# Reading a nanobody interface with a DUF1027 protein

The target was a DUF1027 domain-containing protein from Bacillota, and the sequence used may represent just one domain of it.

Target sequence: MIVSRYRYQVVKTHLVEFDEELFYQKLTEILEKYDVIVGDFSGGQLRLKGFYYNERKNVPLDLKCVTIPEYIAEYCAYGCPYYVVEKIVPKQHSEEWTTSKK

The binder was a nanobody, with its three binding loops called CDR1, CDR2 and CDR3.

Starting sequence: QVQLVESGGGLVQAGGSLRLSCAASGFTFSRSIMWWYRQAPGKEREWVAAINVGSGDIWYADSVKGRFTISRDNAKNTVYLQMNSLKPEDTAVYYCNVAVFRNRIFADNYWGQGTQVTVSA

Predicted complex (target, then binder):
Amino acid sequence: MIVSRYRYQVVKTHLVEFDEELFYQKLTEILEKYDVIVGDFSGGQLRLKGFYYNERKNVPLDLKCVTIPEYIAEYCAYGCPYYVVEKIVPKQHSEEWTTSKK
Amino acid sequence: QVQLVESGGGLVQAGGSLRLSCAASGFTFSRSIMWWYRQAPGKEREWVAAINVGSGDIWYADSVKGRFTISRDNAKNTVYLQMNSLKPEDTAVYYCNVAVFRNRIFADNYWGQGTQVTVSA
């Protein structure tokens, strides 16, 4: 039994409400390494895909958040339900706990 | 106002070279990802190349890899596409595109007007 070590907050929804229970049922340990997860229902079932923050270096281009609209467009022309959630990471006392641009 | 202005297109013989430029304004250029796309008559617009923020990573479509080179000059707010060993199949309108980040997750995309490249046999 796999139990997630992280919580996620909704930053965008489109034509669907975030179903937290279903999300954790589909979440995998590999997906937990990403900054952001997109859940879509283009195939009628929830599918999860991980993305990295836009300014990260040394990550694949197609895994940057800026490419989320293109990912969605590939699967949905009109009305694909999806949501975007961000992994919650405890903040340090300083708001910017890393000085290398996030 | 975000503006992207492409230039450097023209007519060239197969095997020749062209260098495209995209002059950018109205946003923080060095903190944006820049793309080149192209659209041939009767076809969907297709991605050609991308360059990461700053002087970061570079990516190419398989069809142009080894022949085209993307670069940026952050002091001049300009992205370039050096196109060598041109083929008739490279004939298209070439577009510059920028993703201007609203935050670390979301961005807005802006397009230039395009510049025509025609490669004759």
């Amino acid at each position: 039994m796999i139990v997630s070590r992280y919580r996620y907050q909704v930053v965008k929804t489109h034509l669907v409400e975030f179903d937290e229970e279903l999300f954790y049922q589909k979440l995998t340990e590999i997906l937990e390494k990403y900054d952001v997860i997109v859940g879509d229902f283009s195939g009628g079932q929830l599918r999860l895909k991980g993305f990295y923050y836009n300014e990260r270096k040394n990550v694949p281009l197609d895994l940057k958040c800026v490419t989320i609209p293109e990912y969605i467009a590939e699967y949905c022309a009109y009305g694909c339900p999806y949501y975007v959630v961000e992994k919650i990471v405890p903040k340090q006392h300083s708001e910017e706990w890393t000085t290398s641009k996030k | 106002q975000v503006q992207l202005v492409e230039s450097g297109g023209g007519l060239v013989q197969a095997g020749g070279s062209l260098r495209l430029s995209c002059a950018a304004s109205g946003f923080t250029f060095s903190r944006s990802i820049m793309w080149w796309y192209r659209q041939a008559p009767g076809k969907e617009r297709e991605w050609v190349a991308a360059i990461n923020v700053g002087s970061g990573d570079i990516w190419y479509a398989d069809s142009v890899k080894g022949r085209f080179t993307i670069s940026r000059d952050n002091a001049k707010n300009t992205v370039y596409l050096q196109m060598n060993s041109l083929k008739p199949e490279d004939t298209a309108v070439y577009y510059c595109n920028v993703a201007v980040f609203r935050n670390r997750i979301f961005a807005d995309n802006y397009w230039g007007q395009g510049t025509q490249v025609t490669v004759s046999a």

Residues are numbered sequentially along each chain, without an antibody numbering scheme. The site on the target combined strand residues (Val11, Lys12, Val36, Val84, Glu86), a largely polar loop stretch from Tyr53 to Pro60, and a mostly helical region from Leu61 to Glu70.

Nothing was tested at the bench: all structures and binding effects were computed. Each variant was compared with the parent sequence, meaning the best design up to that point. Changed residues always belong to the binder.

## 1. Asparagine 52 to aspartate

Asn52, in CDR2, only grazed the target's Arg56, Lys57 and Lys64. With aspartate in its place, predicted binding rose, and this variant became the parent sequence.

Asp52 formed a salt bridge with the target's Lys64. Aspartate is nearly the same shape as asparagine, so the gain probably came from placing a negative charge beside a basic patch.

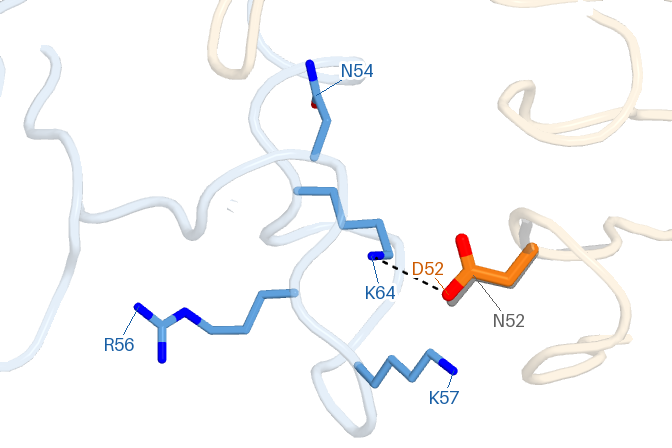
Asparagine 52 to aspartate, with the old side chain in gray, the new one in orange, and the target's Asn54, Arg56, Lys57 and Lys64 in blue. Only one of the repeated predictions is pictured each time, with dashes for its possible hydrogen bonds; the description keeps to bonds found in a majority of the models.

## 2. Arginine 104 to methionine

Arg104, in CDR3, lay against the target's Tyr53, hydrogen-bonded through its backbone to Asn54 and formed a salt bridge with Glu86. Taken on its own, methionine appeared to disfavor predicted binding strongly, and it was dropped.

The variant could not be placed reliably on the target. Methionine is long and flexible but uncharged, which suggested that arginine's charged tip mattered here.

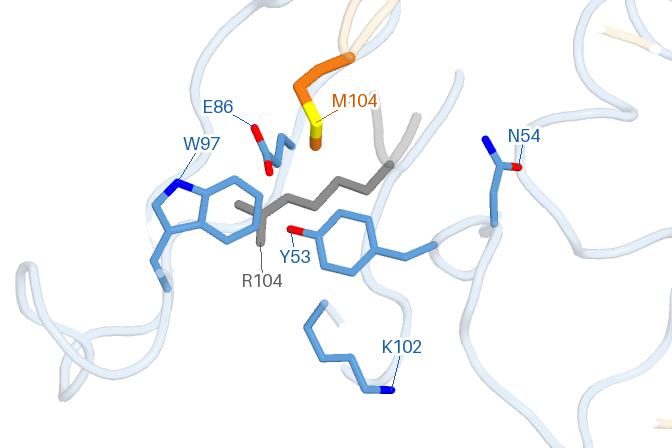
Arginine 104 to methionine, laid onto the earlier design's pose, with target residues including Tyr53, Asn54 and Glu86.

## 3. Phenylalanine 101 to isoleucine

Phe101, in CDR3, rested on the target's Asn54 and Glu55. In terms of modelled binding, isoleucine was a step backward from the parent sequence, which stayed in place.

Ile101 reached only Asn54. The binder's Arg31 lost its salt bridge to the target's Glu55, and Arg104 switched from Glu86 to Glu55. A flat ring may cover this loop better than a smaller, branched side chain.

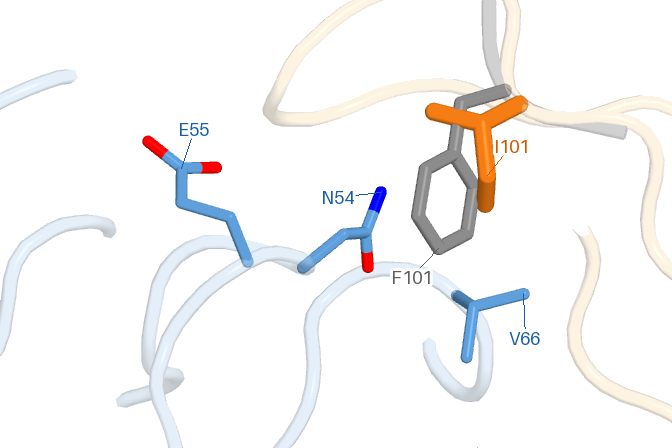
Phenylalanine 101 to isoleucine, with the target's Asn54, Glu55 and Val66.

## 4. Phenylalanine 106 to valine

Phe106, in CDR3, leaned on the target's Val11 and Lys12. The computed outlook for valine was strongly negative, so phenylalanine stayed.

No dependable binding arrangement emerged. Valine is also hydrophobic, but it was probably too short to span Val11 and the hydrocarbon stem of Lys12.

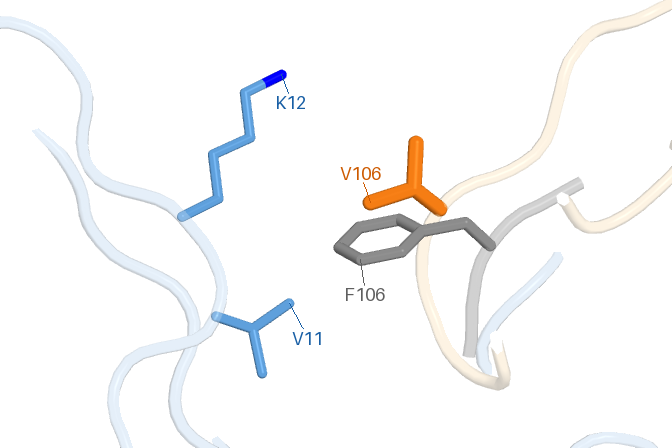
Phenylalanine 106 to valine, with the target's Val11 and Lys12.

## 5. Phenylalanine 101 to proline

This change again replaced the ring lying over the target's Asn54 and Glu55. The proline variant was predicted to associate less readily than the parent sequence and was set aside.

Pro101 made no lasting contact. The binder's Arg104 lost its backbone hydrogen bonds to the target's Asn54 and took over the Glu55 salt bridge from Arg31. Besides removing the ring, proline restricts the backbone and may have distorted CDR3.

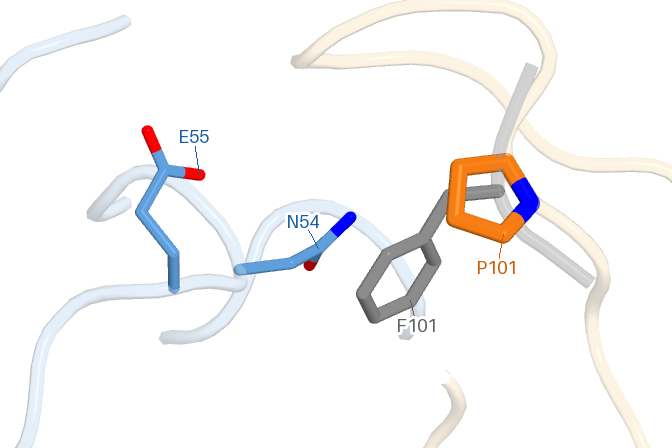
Phenylalanine 101 to proline, with the target's Asn54 and Glu55.

## 6. Isoleucine 33 to valine and alanine 107 to methionine

Ile33, in CDR1, sat against the target's Lys64, while Ala107, in CDR3, just brushed Val66. The double variant was predicted to bind far more loosely than the parent sequence, and neither change was kept.

Its position on the target was uncertain. Shortening one side chain could have cost packing, and lengthening the other could have caused crowding, but the effects could not be separated.

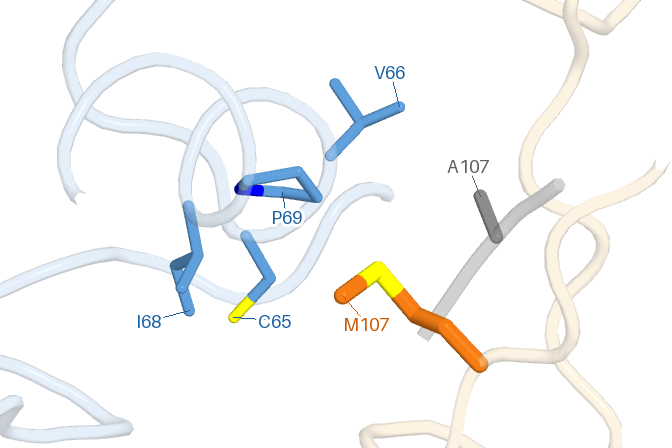
Alanine 107 to methionine, with the target's Cys65, Val66, Ile68 and Pro69.

## 7. Arginine 31 to lysine

Arg31, in CDR1, formed a salt bridge with the target's Glu55. With lysine there, predicted binding stayed about level, and the parent sequence was retained.

Lys31 held no stable contact. The binder's Arg104 left the target's Glu86 to pair with Glu55, while Phe101 lost contact with Glu55. The Arg31 bridge therefore seemed dispensable, perhaps because another arginine could stand in.

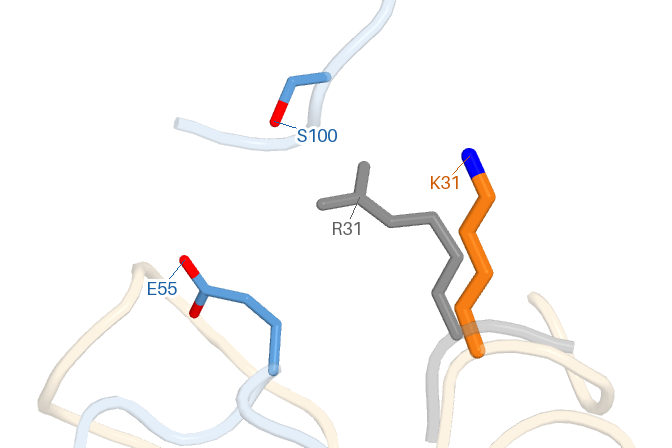
Arginine 31 to lysine, with the target's Glu55 and Ser100.

## 8. Isoleucine 33 to leucine and isoleucine 105 to leucine

Ile33 touched the target's Lys64. Ile105, in CDR3, nestled among the target's Val11, Val36, Tyr53, Cys65 and Glu86, with a backbone hydrogen bond to Asn54. Taken together, the leucines appeared to disfavor modelled binding and were not adopted.

Leu33 shifted to the target's Leu61, Leu105 kept only Val36, and the binder's Phe106 lost Lys12. New contacts from the binder's Ser55, Trp59 and Ala107 did not compensate. Leucine branches farther from the backbone than isoleucine and may have fitted the pocket at 105 poorly, although the change at 33 could also have contributed.

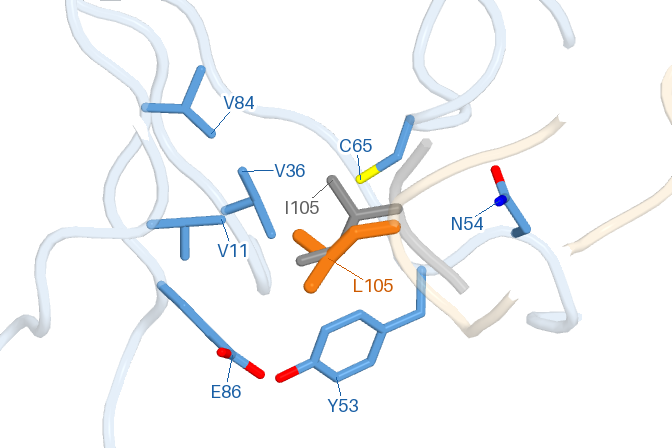
Isoleucine 105 to leucine, with target residues including Val11, Val36, Tyr53, Cys65 and Glu86.

## 9. Asparagine 109 to arginine

Asn109, in CDR3, made only glancing contact with the target's Val66. For predicted binding, arginine was an improvement, and this variant became the parent sequence.

Arg109 formed a salt bridge with the target's Glu70. Its length and positive charge probably let a marginal position reach an acidic partner, with no loss of contacts elsewhere.

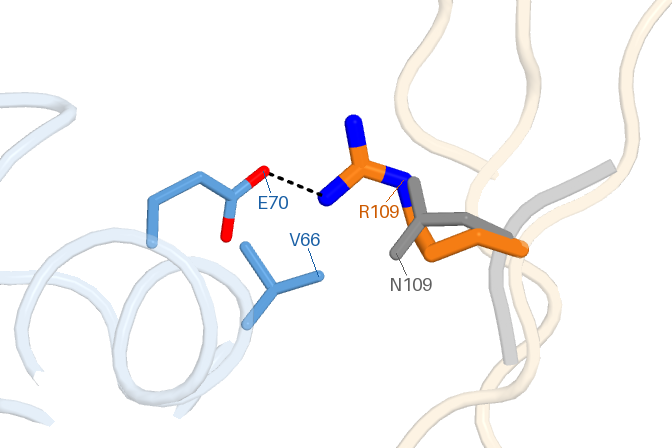
Asparagine 109 to arginine, with the target's Val66 and Glu70.

## 10. Isoleucine 33 to threonine and aspartate 57 to threonine

Ile33 lay against the target's Lys64, and Asp57, in CDR2, hydrogen-bonded to the backbone of the target's Asn58. The computed outlook for the pair was strongly negative, and both changes were discarded.

Neither threonine engaged the target consistently, and the binder's Arg104 lost its bridge to Glu86. Losing hydrophobic bulk at 33, a good hydrogen-bond acceptor at 57, or both could have been responsible.

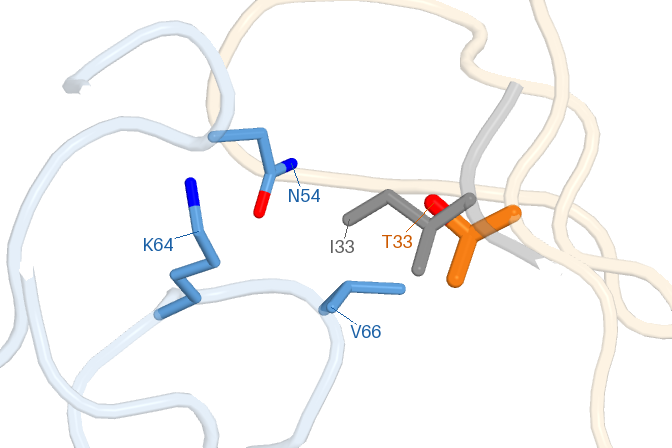
Isoleucine 33 to threonine, with the target's Asn54, Lys64 and Val66.

## 11. Arginine 104 to tyrosine

In the parent sequence, Arg104 still contacted the target's Tyr53, Asn54 and Glu86. The tyrosine variant was predicted to associate much less readily, so arginine remained.

Tyr104 preserved the packing against Tyr53 and the backbone hydrogen bonds to Asn54, but lacked the salt bridge. Together with the methionine variant, this pointed to a need for positive charge. The exact partner seemed less important, since Arg104 had traded Glu86 for Glu55 in variant 7 without a predicted cost.

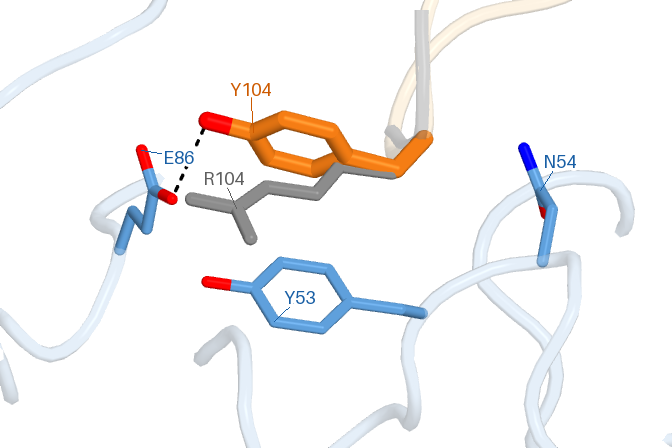
Arginine 104 to tyrosine, with the target's Tyr53, Asn54 and Glu86.

## 12. Valine 53 to alanine and serine 55 to threonine

In CDR2, Val53 skimmed the target's Lys57, and Ser55 had no persistent contact. The double variant was predicted to bind more tightly and became the parent sequence.

Ala53 made no regular contact, while Thr55 settled against Lys57. The binder also gained hydrogen bonds from Trp59 to the backbone of the target's Val59 and from the Asn103 backbone to Asn54, plus packing between Ala99 and the target's Val66. The loop may have seated better, though this variant alone could not assign the credit.

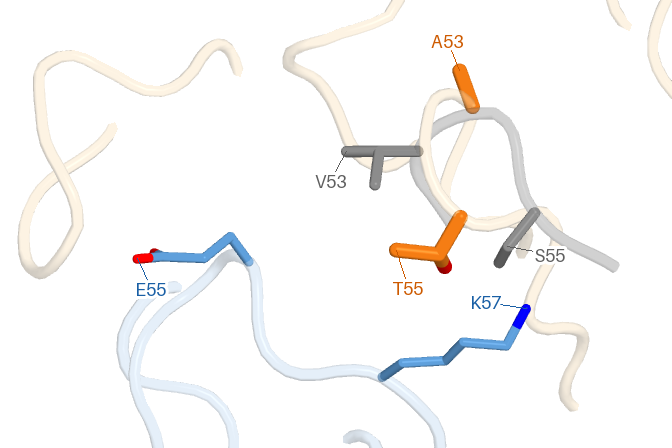
Valine 53 to alanine and serine 55 to threonine, with the target's Glu55 and Lys57.

## 13. Threonine 55 to isoleucine

Thr55 rested against the target's Lys57. With isoleucine in place, modelled binding was essentially unchanged, and threonine was kept.

Ile55 maintained that contact, although the binder's Asp52 lost its bridge to the target's Lys64. Both side chains branch close to the backbone, so shape seemed to matter more here than the hydroxyl group.

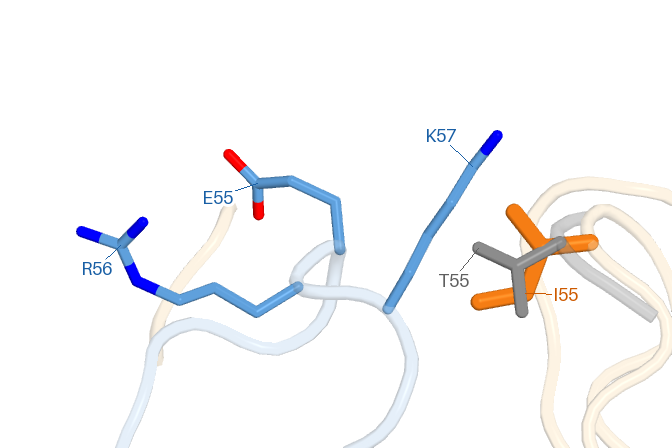
Threonine 55 to isoleucine, with the target's Glu55, Arg56 and Lys57.

## 14. Phenylalanine 106 to methionine and alanine 107 to methionine

Phe106 covered the target's Val11 and Lys12, and Ala107 now sat against Val66. Together, the methionines appeared to weaken predicted binding and were not carried forward.

Met106 lost the strand packing and made only a backbone hydrogen bond to the target's Asn54. Met107 reached Val66 and Pro69, and the binder's Tyr37 gained a hydrogen bond to Glu70. Given the earlier valine result, losing the ring at 106 was a plausible cause, but a cost from Met107 could not be excluded.

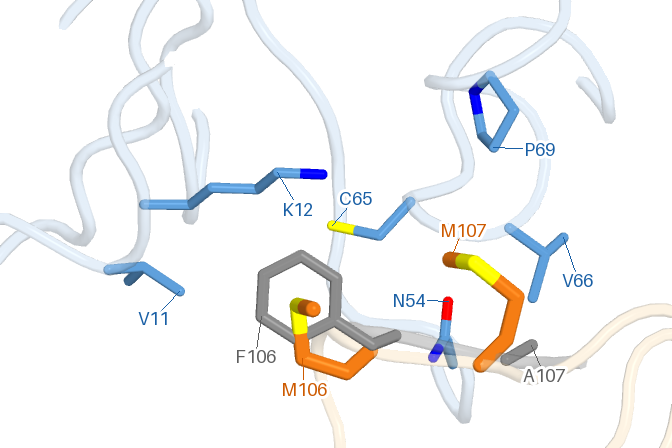
Phenylalanine 106 and alanine 107 to methionine, with target residues including Val11, Lys12, Val66 and Pro69.

## 15. Threonine 55 to serine

This change restored the original residue where Thr55 met the target's Lys57, leaving Ala53 in place. In computed binding it was a step backward, so the parent sequence stood.

Ser55 fell out of contact. The binder's Asp52 gained a bridge to Lys57 and Arg104 touched Glu55, but Ile33 lost Lys64, Ala99 lost Val66, and Trp59 lost its hydrogen bond. This isolated threonine's contribution alongside Ala53: its extra methyl group probably helped seat the loop, as isoleucine's branch also could.

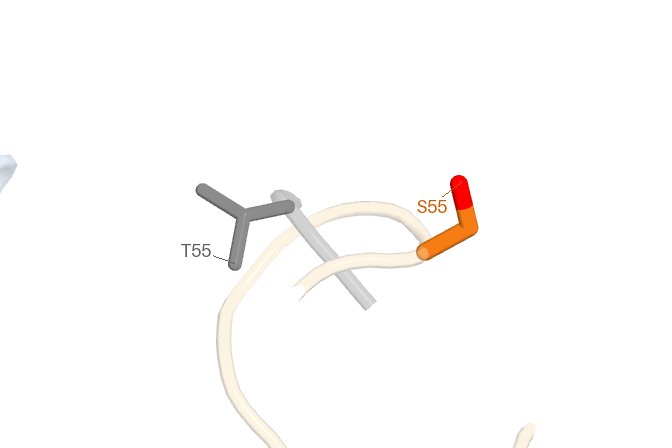
Threonine 55 to serine, with the old binder laid onto the new pose and no target residue near enough to draw.

## 16. Alanine 99 to asparagine and isoleucine 105 to lysine

In CDR3, Ala99 touched the target's Val66, and Ile105 filled the pocket formed by Val11, Val36, Tyr53, Cys65 and Glu86. The predicted outlook for this pair was very unfavorable, and it was rejected.

No trustworthy complex was obtained. Both changes put polar groups against largely nonpolar surfaces. Burying a lysine would be expected to be especially costly, even near Glu86, but neither change was tried alone.

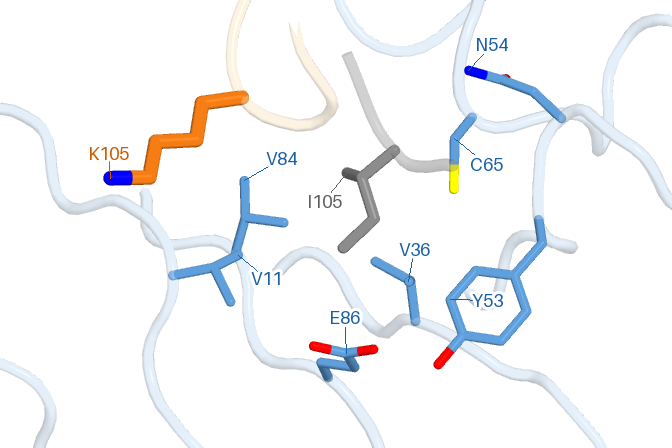
Isoleucine 105 to lysine, laid onto the earlier design's pose, with target residues including Val11, Val36, Tyr53, Cys65 and Glu86.

## 17. Tryptophan 59 to leucine

Trp59, in CDR2, lay against the target's Leu61 and Lys64 and hydrogen-bonded to the backbone of Val59. The leucine variant was predicted to associate about as readily as the parent sequence, which was retained.

Leu59 touched the target's Leu61 and Asp62. The binder's Ile33 moved from Lys64 to Val66, Trp35 exchanged Leu61 for Thr67 and Glu70, and Thr55 lost Lys57. The new contacts may have offset the lost ones.

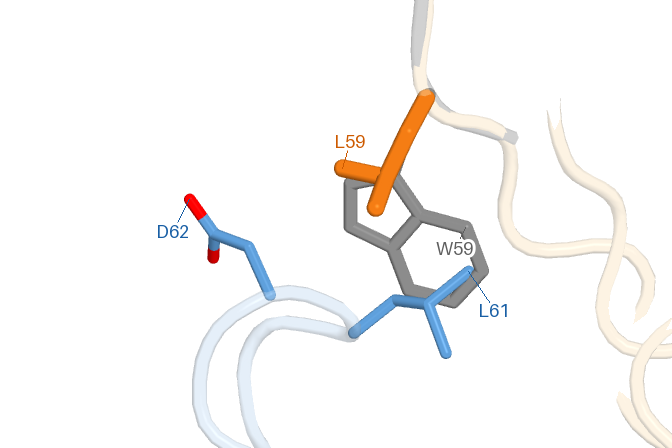
Tryptophan 59 to leucine, with the old binder laid onto the new pose and the target's Leu61 and Asp62 drawn.

## The resulting design

The best design overall was variant 12, which carried asparagine 52 to aspartate, valine 53 to alanine, serine 55 to threonine and asparagine 109 to arginine. It was predicted to bind far better than the starting nanobody, and its interface was modelled with confidence.

Final sequence: QVQLVESGGGLVQAGGSLRLSCAASGFTFSRSIMWWYRQAPGKEREWVAAIDAGTGDIWYADSVKGRFTISRDNAKNTVYLQMNSLKPEDTAVYYCNVAVFRNRIFADRYWGQGTQVTVSA

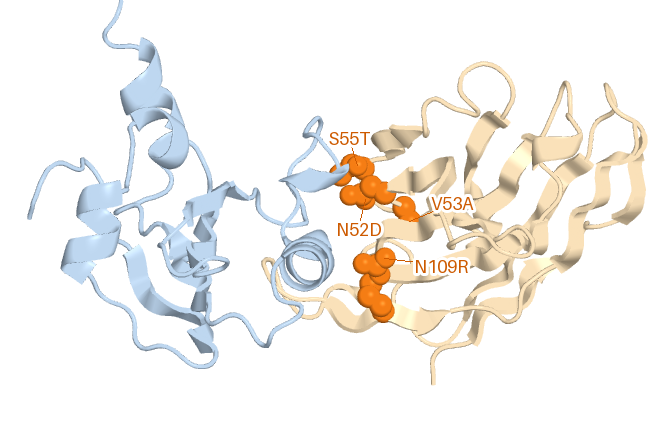
The final complex, with the target in pale blue, the binder in pale orange, and side chains that differ from the start as orange spheres.

## What this target wanted from a binder

The predictions favored a CDR3 anchored by Phe101 over the target's Asn54, Ile105 in the pocket around Val36 and Tyr53, and Phe106 across Val11 and Lys12. They also favored arginine at binder position 104, although its Glu86 bridge was absent from the final model.

Around this core, the predictions favored complementary charges: Asp52 facing the target's Lys64, and Arg109 facing Glu70. Binder position 55 suited a branched side chain, threonine or isoleucine, against the target's Lys57. Lysine at 31 and leucine at 59 were tolerated.

The predictions argued against removing the rings at 101 and 106 or the charge at 104. They also supported keeping Ile33, Asp57, Ile105 and the small alanines at 99 and 107, though less certainly, because those binder positions were changed only in pairs.